# Fitting a nanobody to a DUF4232 domain

The surface this binder covers is a patch of strands and bordering loops, rich in prolines and dotted with charged side chains. It belongs to a DUF4232 domain-containing protein from Aeromicrobium, and the binder is a nanobody of 113 residues. All structures and binding effects described here are computed; none is measured.

Target sequence: MKTLPLVVAGALLLLTAGCSSHDASDPSVGSGRPSPTSTAPSSTTAPSTTGSSASATPTPTSSPSTSSAPTCTTADLRVTVRPDPNGAAAGSTFDDVLLRNTGGTTCLMTGWPGVSFVTGSQGRQVGAPAARQGTPAVVSLAPGASAEALLQVAEAGNFAPCTTTPVRGLRVYPPNQRDAVFVPLPTKACAQTSAQQLTVRPVVLRG

Starting nanobody: DVQLVESGGGLVQPGGSLRLSCAASESIFDIRYLAWYRQGPGEQRELVAVIPSDGSAYYADSVKGRFTISRDNAKNMVYLLMSNLRPEDTAVYYCNRYFGGPWGQGTQVTVSS

Predicted complex (target, then binder):
Amino acid sequence: MKTLPLVVAGALLLLTAGCSSHDASDPSVGSGRPSPTSTAPSSTTAPSTTGSSASATPTPTSSPSTSSAPTCTTADLRVTVRPDPNGAAAGSTFDDVLLRNTGGTTCLMTGWPGVSFVTGSQGRQVGAPAARQGTPAVVSLAPGASAEALLQVAEAGNFAPCTTTPVRGLRVYPPNQRDAVFVPLPTKACAQTSAQQLTVRPVVLRG
Amino acid sequence: DVQLVESGGGLVQPGGSLRLSCAASESIFDIRYLAWYRQGPGEQRELVAVIPSDGSAYYADSVKGRFTISRDNAKNMVYLLMSNLRPEDTAVYYCNRYFGGPWGQGTQVTVSS
Repeated sequence: MKTLPLVVAGALLLLTAGCSSHDASDPSVGSGRPSPTSTAPSSTTAPSTTGSSASATPTPTSSPSTSSAPTCTTADLRVTVRPDPNGAAAGSTFDDVLLRNTGGTTCLMTGWPGVSFVTGSQGRQVGAPAARQGTPAVVSLAPGASAEALLQVAEAGNFAPCTTTPVRGLRVYPPNQRDAVFVPLPTKACAQTSAQQLTVRPVVLRG
Repeated sequence: DVQLVESGGGLVQPGGSLRLSCAASESIFDIRYLAWYRQGPGEQRELVAVIPSDGSAYYADSVKGRFTISRDNAKNMVYLLMSNLRPEDTAVYYCNRYFGGPWGQGTQVTVSS
């Protein structure tokens, strides 16, 4: 008695879905990080009981708010890339994308840098842009402080097809910025956007 | 598949200097990272220095300020200039790509007081 074989026939749908190309080809989702926590604000209990002797409306706490700090912009950031000394896995290496606040004031940063291989500072993108992984948090960068994002770089030999193409380095968009920085780093990249060579994690504060 | 061959090792007194060479079988211009590693007796192989294709250099703390890695893309060579050598620097030194590949024979460096 094997009713399981009929349920396994549903795997036919997975072959046509192209689910892998679904997420791999289009990392656009990372720009919108709807926190799933938006649903249940602190469940309110407002029994409109009269007779509260204290009208303690929860006034905004006077704790120092950093919500007034501006977003870090490309013009106020120095972007560099260096090898992560502890970052090797079979078939991949890890780089640190460093973003240093070179401005005079504290700024806020959250999310992922955009990262792509490019043929030069004015060159074309080669292959897929970095896919986003992990859960972002807000980073506050004082002047001179740095954020870092971990960049995983898969070896081109892990992919088929892969037409290896010379590139001159990386194009890096700081999180939520439209202006990029070119980071010279000659290498070879897979030309096919189906080869997801690059994966990036969210920025975190670095010492 | 690039082949990397180490040379230039030898016996040296403490405080001395030595330059190691790594000859590549093909162009290294767009090899993103090249590195020197070392393995002392009974020890695990450890990273010594990394040189990206942009020419900036990174060093293990134990050698920083004493060793200099460089690359000559025109000659397909990587170098490790070691100065102020210490007995603790005694090891077989290997040149490789940062994420691995076949290891060469290495070159022995012996610092003996």

Residues are numbered sequentially along each chain, not by an antibody scheme. At the start, the binder's CDR1 loop sets R32 and Y33 against target D95, and D30 against target P186, T187 and K188. In CDR2, S53 hydrogen-bonds to the backbone of target P186. In CDR3, Y98 rests on target P83, and F99 on target T93 and E155. Each variant is made from the running best and compared with it.

## CDR2, CDR1 and the target's prolines

Is the D54L variant predicted to improve on the starting design? Yes, it is an improvement. The CDR2 aspartate only grazes target P184, L185 and P186, whereas leucine settles against P184. These side chains are nonpolar, so they plausibly suit leucine better than a charge that prefers water. D54L is carried forward.

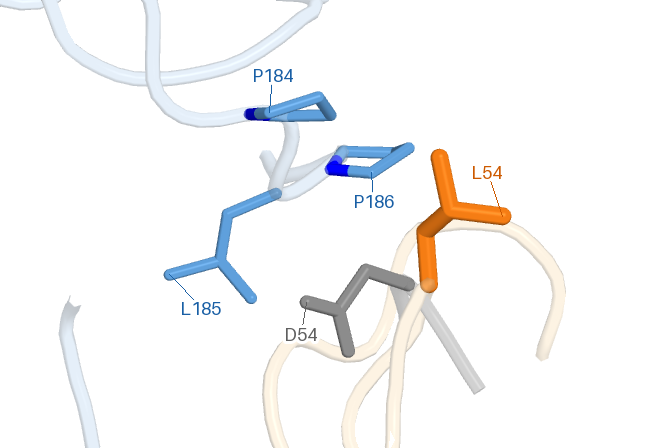
D54L beside target P184, L185 and P186, with the old side chain gray, the new one orange and target residues blue. Here and below, any dashes link polar atoms that lie close in one sampled model; the text goes by what most predictions agree on, which may be fewer bonds.

Does predicted binding rise after Y33L? No, it falls steeply. This CDR1 tyrosine lies against target P83, D95 and L185 and hydrogen-bonds to D95. With leucine, the binder has no reliable placement on the target. Leucine lacks both the ring and the hydroxyl, and either loss could matter. Y33 stays.

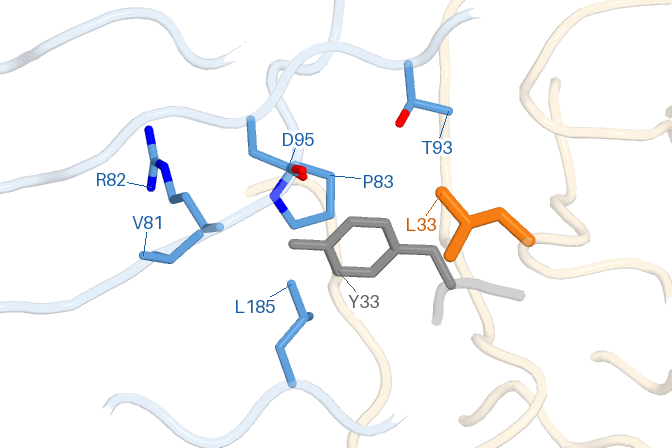
Y33L with nearby target residues, including P83, D95 and L185.

Do D30E and Y98F together strengthen, weaken or preserve binding? They strengthen it, by the computed estimate. In CDR1, glutamate keeps the salt bridge that aspartate makes with target K188 in the running best, and its longer chain reaches target P166 while leaving P186. In CDR3, phenylalanine gives up a hydrogen bond to the backbone of target D84 but touches P85 as well as P83, and prolines generally pair well with aromatic rings. Neither mutation can be credited alone, and both join the running best.

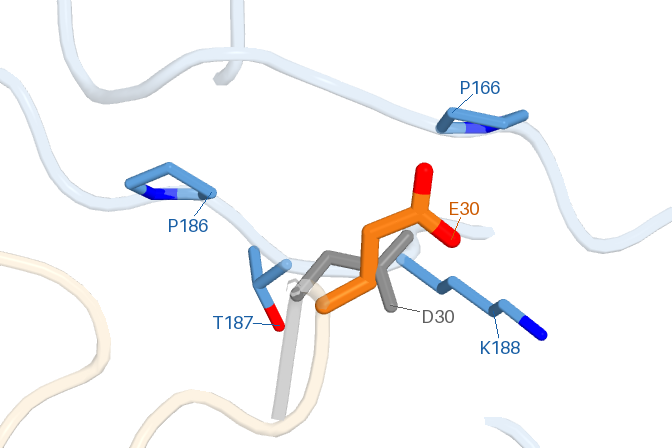
D30E beside target P166, P186, T187 and K188.

What would you expect from S53T with L54G in CDR2? Expect weaker binding. Threonine keeps serine's hydrogen bond to the backbone of target P186, but glycine has no side chain to lay against P184. Elsewhere, binder E30 leaves target P166 and binder R97 loses a salt bridge to target E155. New contacts, including a hydrogen bond from binder Y58 to the backbone of target V81, apparently do not compensate. Neither mutation is kept.

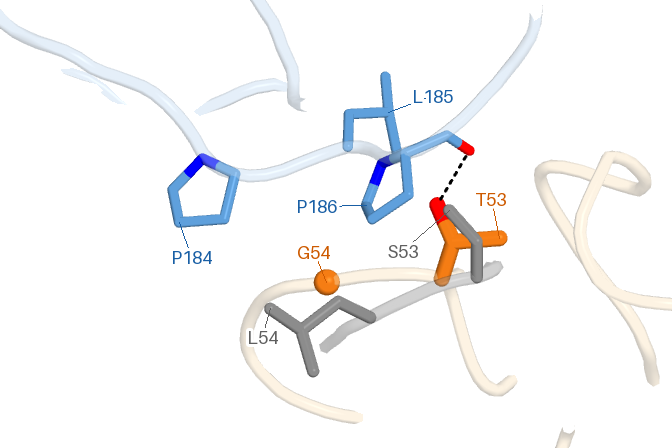
S53T and L54G beside target P184, L185 and P186.

## Around target D95

Would Y33I make the binder better? Probably not; it is predicted to be far worse. No dependable pose emerges once isoleucine replaces the tyrosine. Isoleucine is nonpolar, as target P83 and L185 are, but it is short, branches near the backbone and cannot hydrogen-bond to target D95 through its side chain. The running best stands.

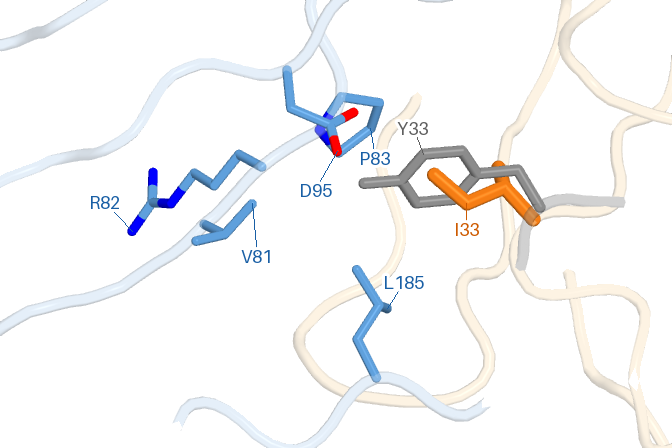
Y33I overlaid on the earlier pose, near target P83, D95 and L185.

Is the Y33K variant predicted to be an improvement on the running best? No, it is a large step backward. A lysine might seem a natural partner for target D95, yet the complex becomes too uncertain to show any such pairing. Opposite charge alone apparently cannot replace a flat ring with a hydrogen-bonding tip, so the tyrosine remains.

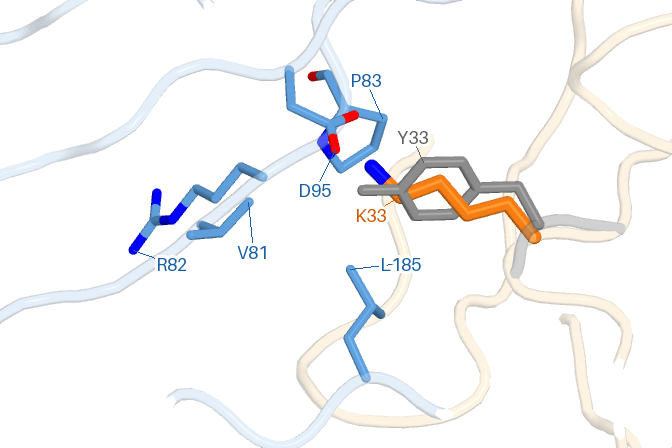
Y33K overlaid on the earlier pose, near target P83, D95 and L185.

Does modelled binding rise after R32Y, L54I and G101F? No, it drops sharply, and the binder sits differently. Binder R32 normally forms a salt bridge with target D95, hydrogen-bonds to T93 and lies along V153, L185 and T187. In the variant, neither Y32 nor I54 holds a steady contact, and F101 in CDR3 only brushes target K188. Losing the positive charge is a plausible cause, though the mutations are not separated. All are dropped.

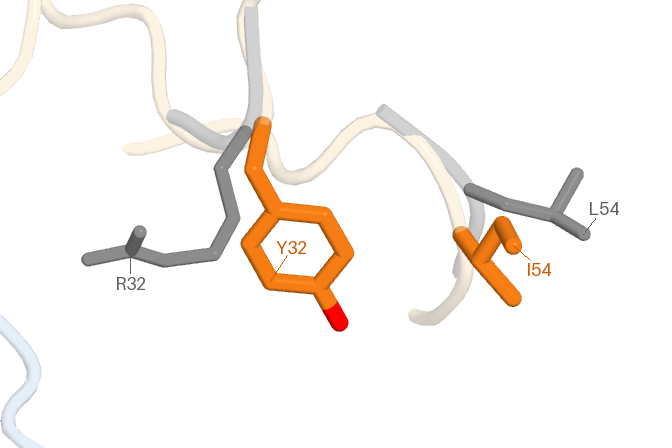
Close-up of the binder mutations R32Y and L54I.

## Along target P186, T187 and K188

Does E30G strengthen, weaken or preserve binding? It weakens it, by this prediction. Glycine makes a backbone hydrogen bond to target T187 but gives up glutamate's packing against P166, T187 and K188, along with the K188 salt bridge. Binder R97 also parts from target E155, while binder L54 and F99 gain some contact. This edge of the site seems to reward a side chain that covers it, and E30 stays.

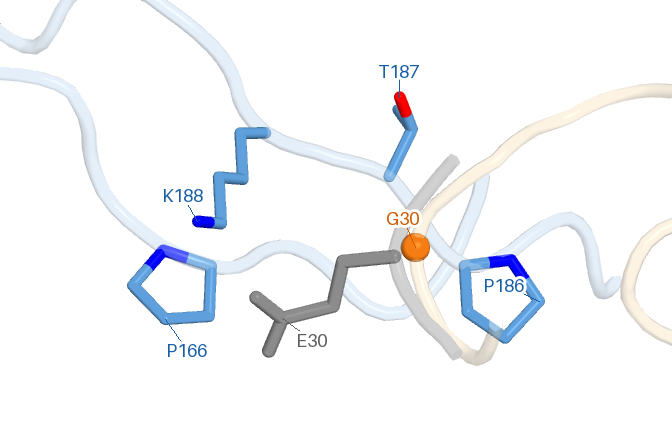
E30G beside target P166, P186, T187 and K188.

What would you expect if F29Q, Y33F and S53A were applied together? Expect much weaker binding, with no trustworthy pose. The variant removes the ring that binder F29 rests on target P186, plus the hydroxyls through which Y33 and S53 bond to target D95 and the P186 backbone. Any of these losses could contribute, and the running best is unchanged.

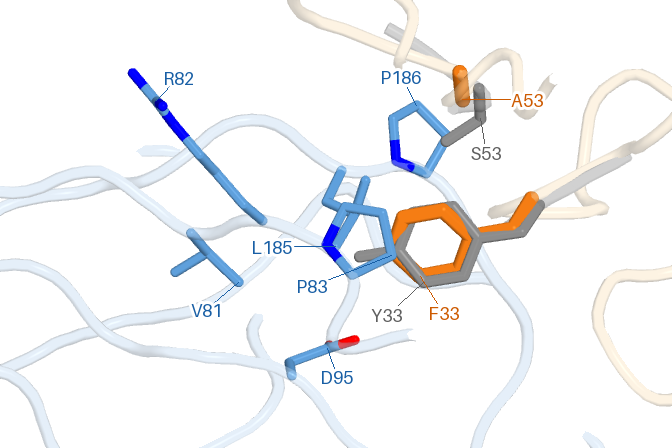
Y33F and S53A overlaid on the earlier pose, near target P83, D95, L185 and P186.

Would E30L, R32K and F99I make the binder better? Probably, yes: predicted binding improves. Binder L30 gives up the salt bridge to target K188 but covers P186 in addition to P166, T187 and K188, which suggests that nonpolar packing can serve here without a charge. Binder K32 loses arginine's contact with target V153 yet keeps both the D95 salt bridge and the T93 hydrogen bond.

In CDR3, I99 trades phenylalanine's contact with target T93 for one with E155, and its backbone hydrogen-bonds to that of target G91. Elsewhere, binder Y33 gains target T93, and binder L54 reaches target P186 as F29 leaves it. The gain belongs to the three mutations as a set, and all are carried forward.

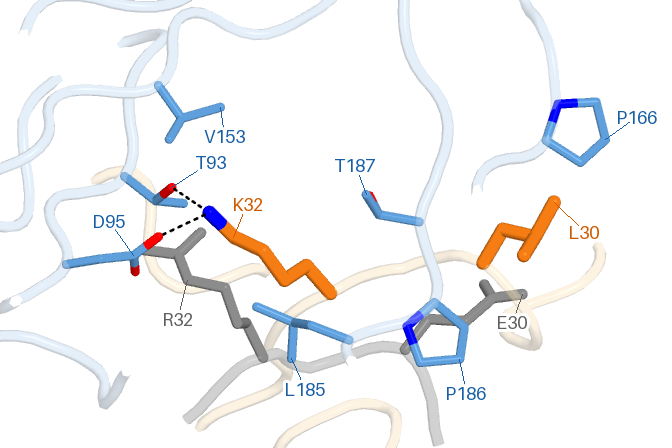
R32K and E30L among target T93, D95, V153, P166, L185, P186 and T187.

Is a variant with Y33L, S53F and F98Y predicted to beat the running best? No, it falls far behind and cannot be placed with confidence. It removes the side-chain hydrogen bonds to target D95 and the P186 backbone, while restoring a hydroxyl to the ring on target P83. Y33L alone is very damaging in an earlier design, so it may be enough to explain this result. Nothing is kept.

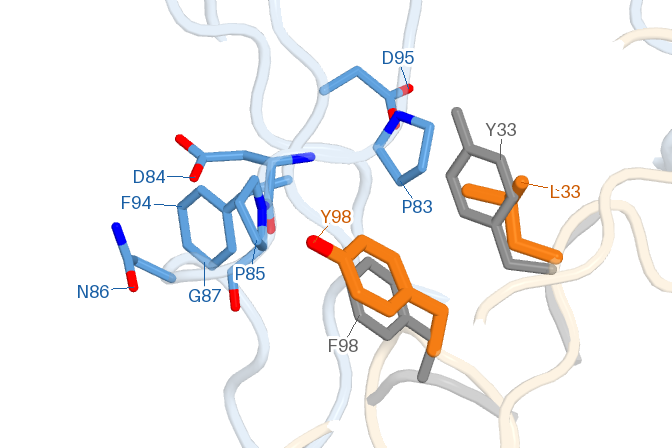
F98Y and Y33L overlaid on the earlier pose, near target P83, D84, P85 and D95.

## CDR3 and the target loop around A88

Does predicted binding rise after S53T and G100A? No, it stays about flat. Threonine again keeps the hydrogen bond to the backbone of target P186. Where glycine only skims target A88, alanine lies against A88 and A89 and bonds backbone to backbone with A89, while binder Y33 loses touch with target T93. The added contacts bring no clear benefit, so the running best stands. The apparent tolerance of threonine also hints that L54G is the costlier half of the earlier CDR2 pair.

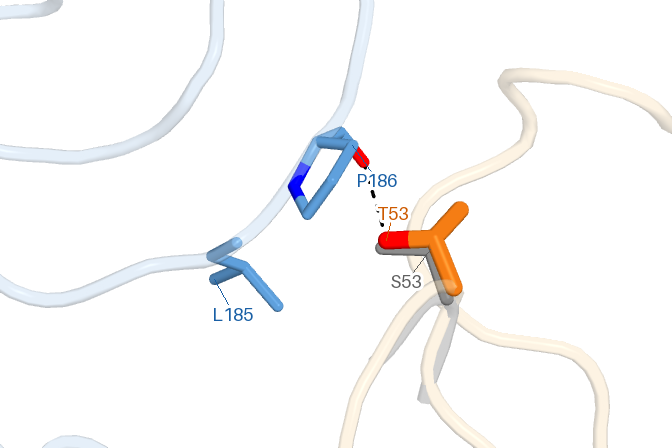
S53T beside target L185 and P186.

Do L30D, A57T and I99F strengthen, weaken or preserve binding? They weaken it greatly, by the computed estimate. Binder D30 no longer reaches target P166 and forms no salt bridge in return. Binder F99 meets target G87, A88 and T93 but loses the G91 backbone bond and the E155 contact. Position 57 in CDR2 has no lasting contact before or after. Binder K32, Y33 and L54 each lose some packing too, so the cost may be spread across the interface. The variant is set aside.

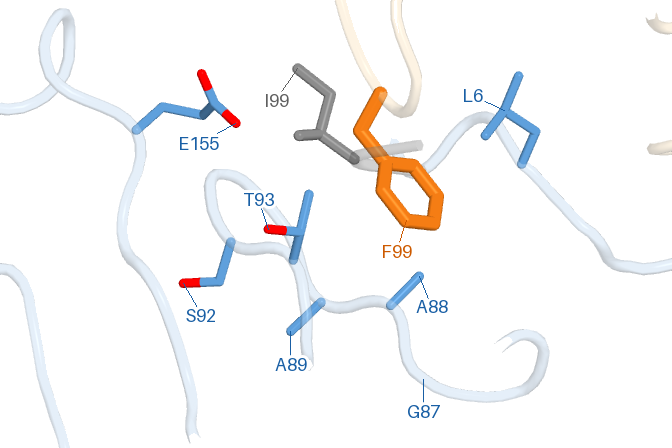
I99F with nearby target residues, including G87, A88, T93 and E155.

## Across the target strand carrying T93 and D95

What would you expect from Y33F on its own? Expect much weaker binding. Phenylalanine still rests on target P83 and also meets L185, but the hydrogen bond to D95 disappears, along with packing against D95 and T93. Binder K32 also loses packing on target T93, and I99 on target E155. Only a hydroxyl has been removed, making this the clearest evidence that its bond to D95 matters. Y33 is retained.

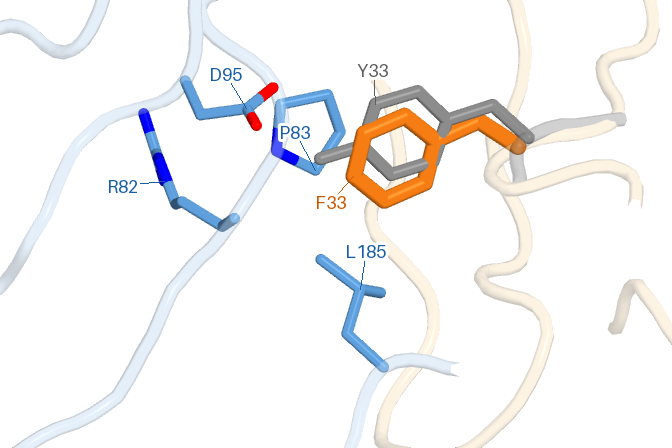
Y33F beside target R82, P83, D95 and L185.

Would S53D, L54M and F98W make the binder better? Probably not; it looks far worse in the prediction, and the pose shifts. Binder D53 swaps the bond to target P186 for a hydrogen bond to T187 and a salt bridge with K188. Binder M54 sits on target P186 and T187 instead of P184 and P186, and the bulkier W98 leaves target P83 for T93. Meanwhile, binder L30 loses target P166, P186 and T187. The new charge pair apparently cannot repay the disturbed packing, and none of these mutations is kept.

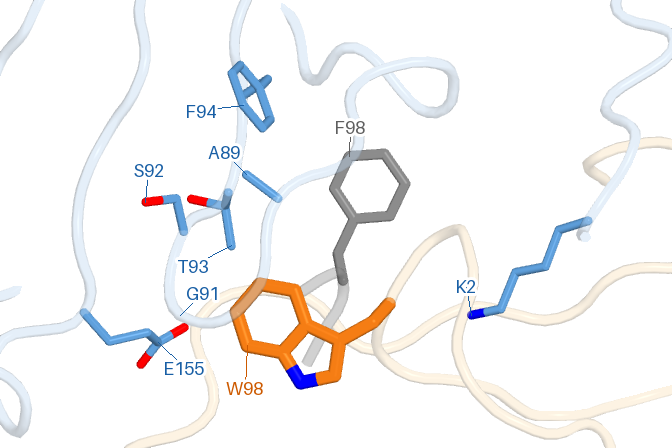
F98W with nearby target residues, including G91, T93, F94 and E155.

Is a variant with K32F, I99V and G100R predicted to improve on the running best? No, it is a large step backward, with no convincing bound arrangement. Phenylalanine cannot reproduce lysine's bonds to target D95 and T93. Valine shortens the side chain touching target E155, and arginine adds bulk and charge near target A88. The lost charge at position 32 echoes the R32Y variant, but remains only a suspect. The running best stands.

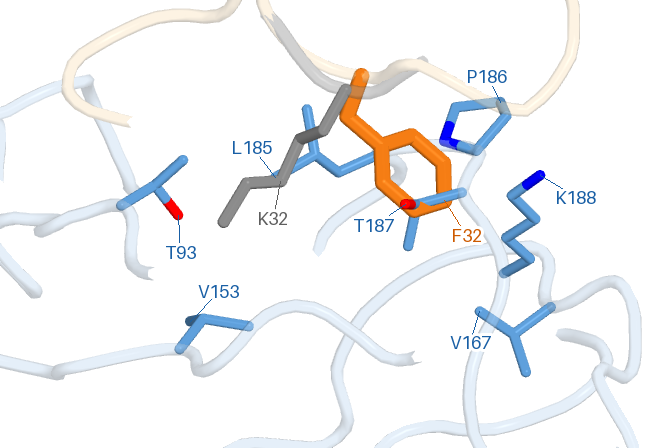
K32F overlaid on the earlier pose, near target T93, V153, L185 and T187.

## The whole interface

The overall best is the design reached with E30L, R32K and F99I. It differs from the start by D30L, R32K, D54L, Y98F and F99I, and is predicted to bind far better, with a confidently modelled interface.

Final nanobody: DVQLVESGGGLVQPGGSLRLSCAASESIFLIKYLAWYRQGPGEQRELVAVIPSLGSAYYADSVKGRFTISRDNAKNMVYLLMSNLRPEDTAVYYCNRFIGGPWGQGTQVTVSS

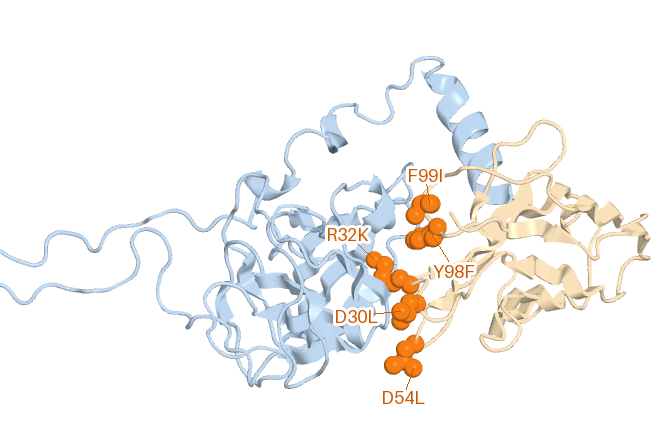
The whole final complex, with the target pale blue, the binder pale orange and side chains that differ from the start as orange spheres.

The predictions favor a binder that meets target D95 with both a tyrosine at position 33 and a positive side chain, lysine or arginine, at 32. Around that polar center they favor nonpolar cover: leucine at 30 against target P166 and P186 through K188, leucine at 54 against P184 and P186, phenylalanine at 98 on P83, and isoleucine at 99 beside E155, its backbone bonded to G91. Of these four, only leucine at 54 is shown to help on its own. Position 53 suits a small hydroxyl side chain, serine or perhaps threonine, that bonds to the backbone of target P186.

The predictions argue most strongly against replacing Y33, even with phenylalanine, and they also disfavor glycine at 30. Combined variants give less certain warnings against aromatic residues at 32, glycine at 54, and bulk or charge at 53. Throughout, they favor added packing that leaves the bonds to target D95 and the P186 backbone intact.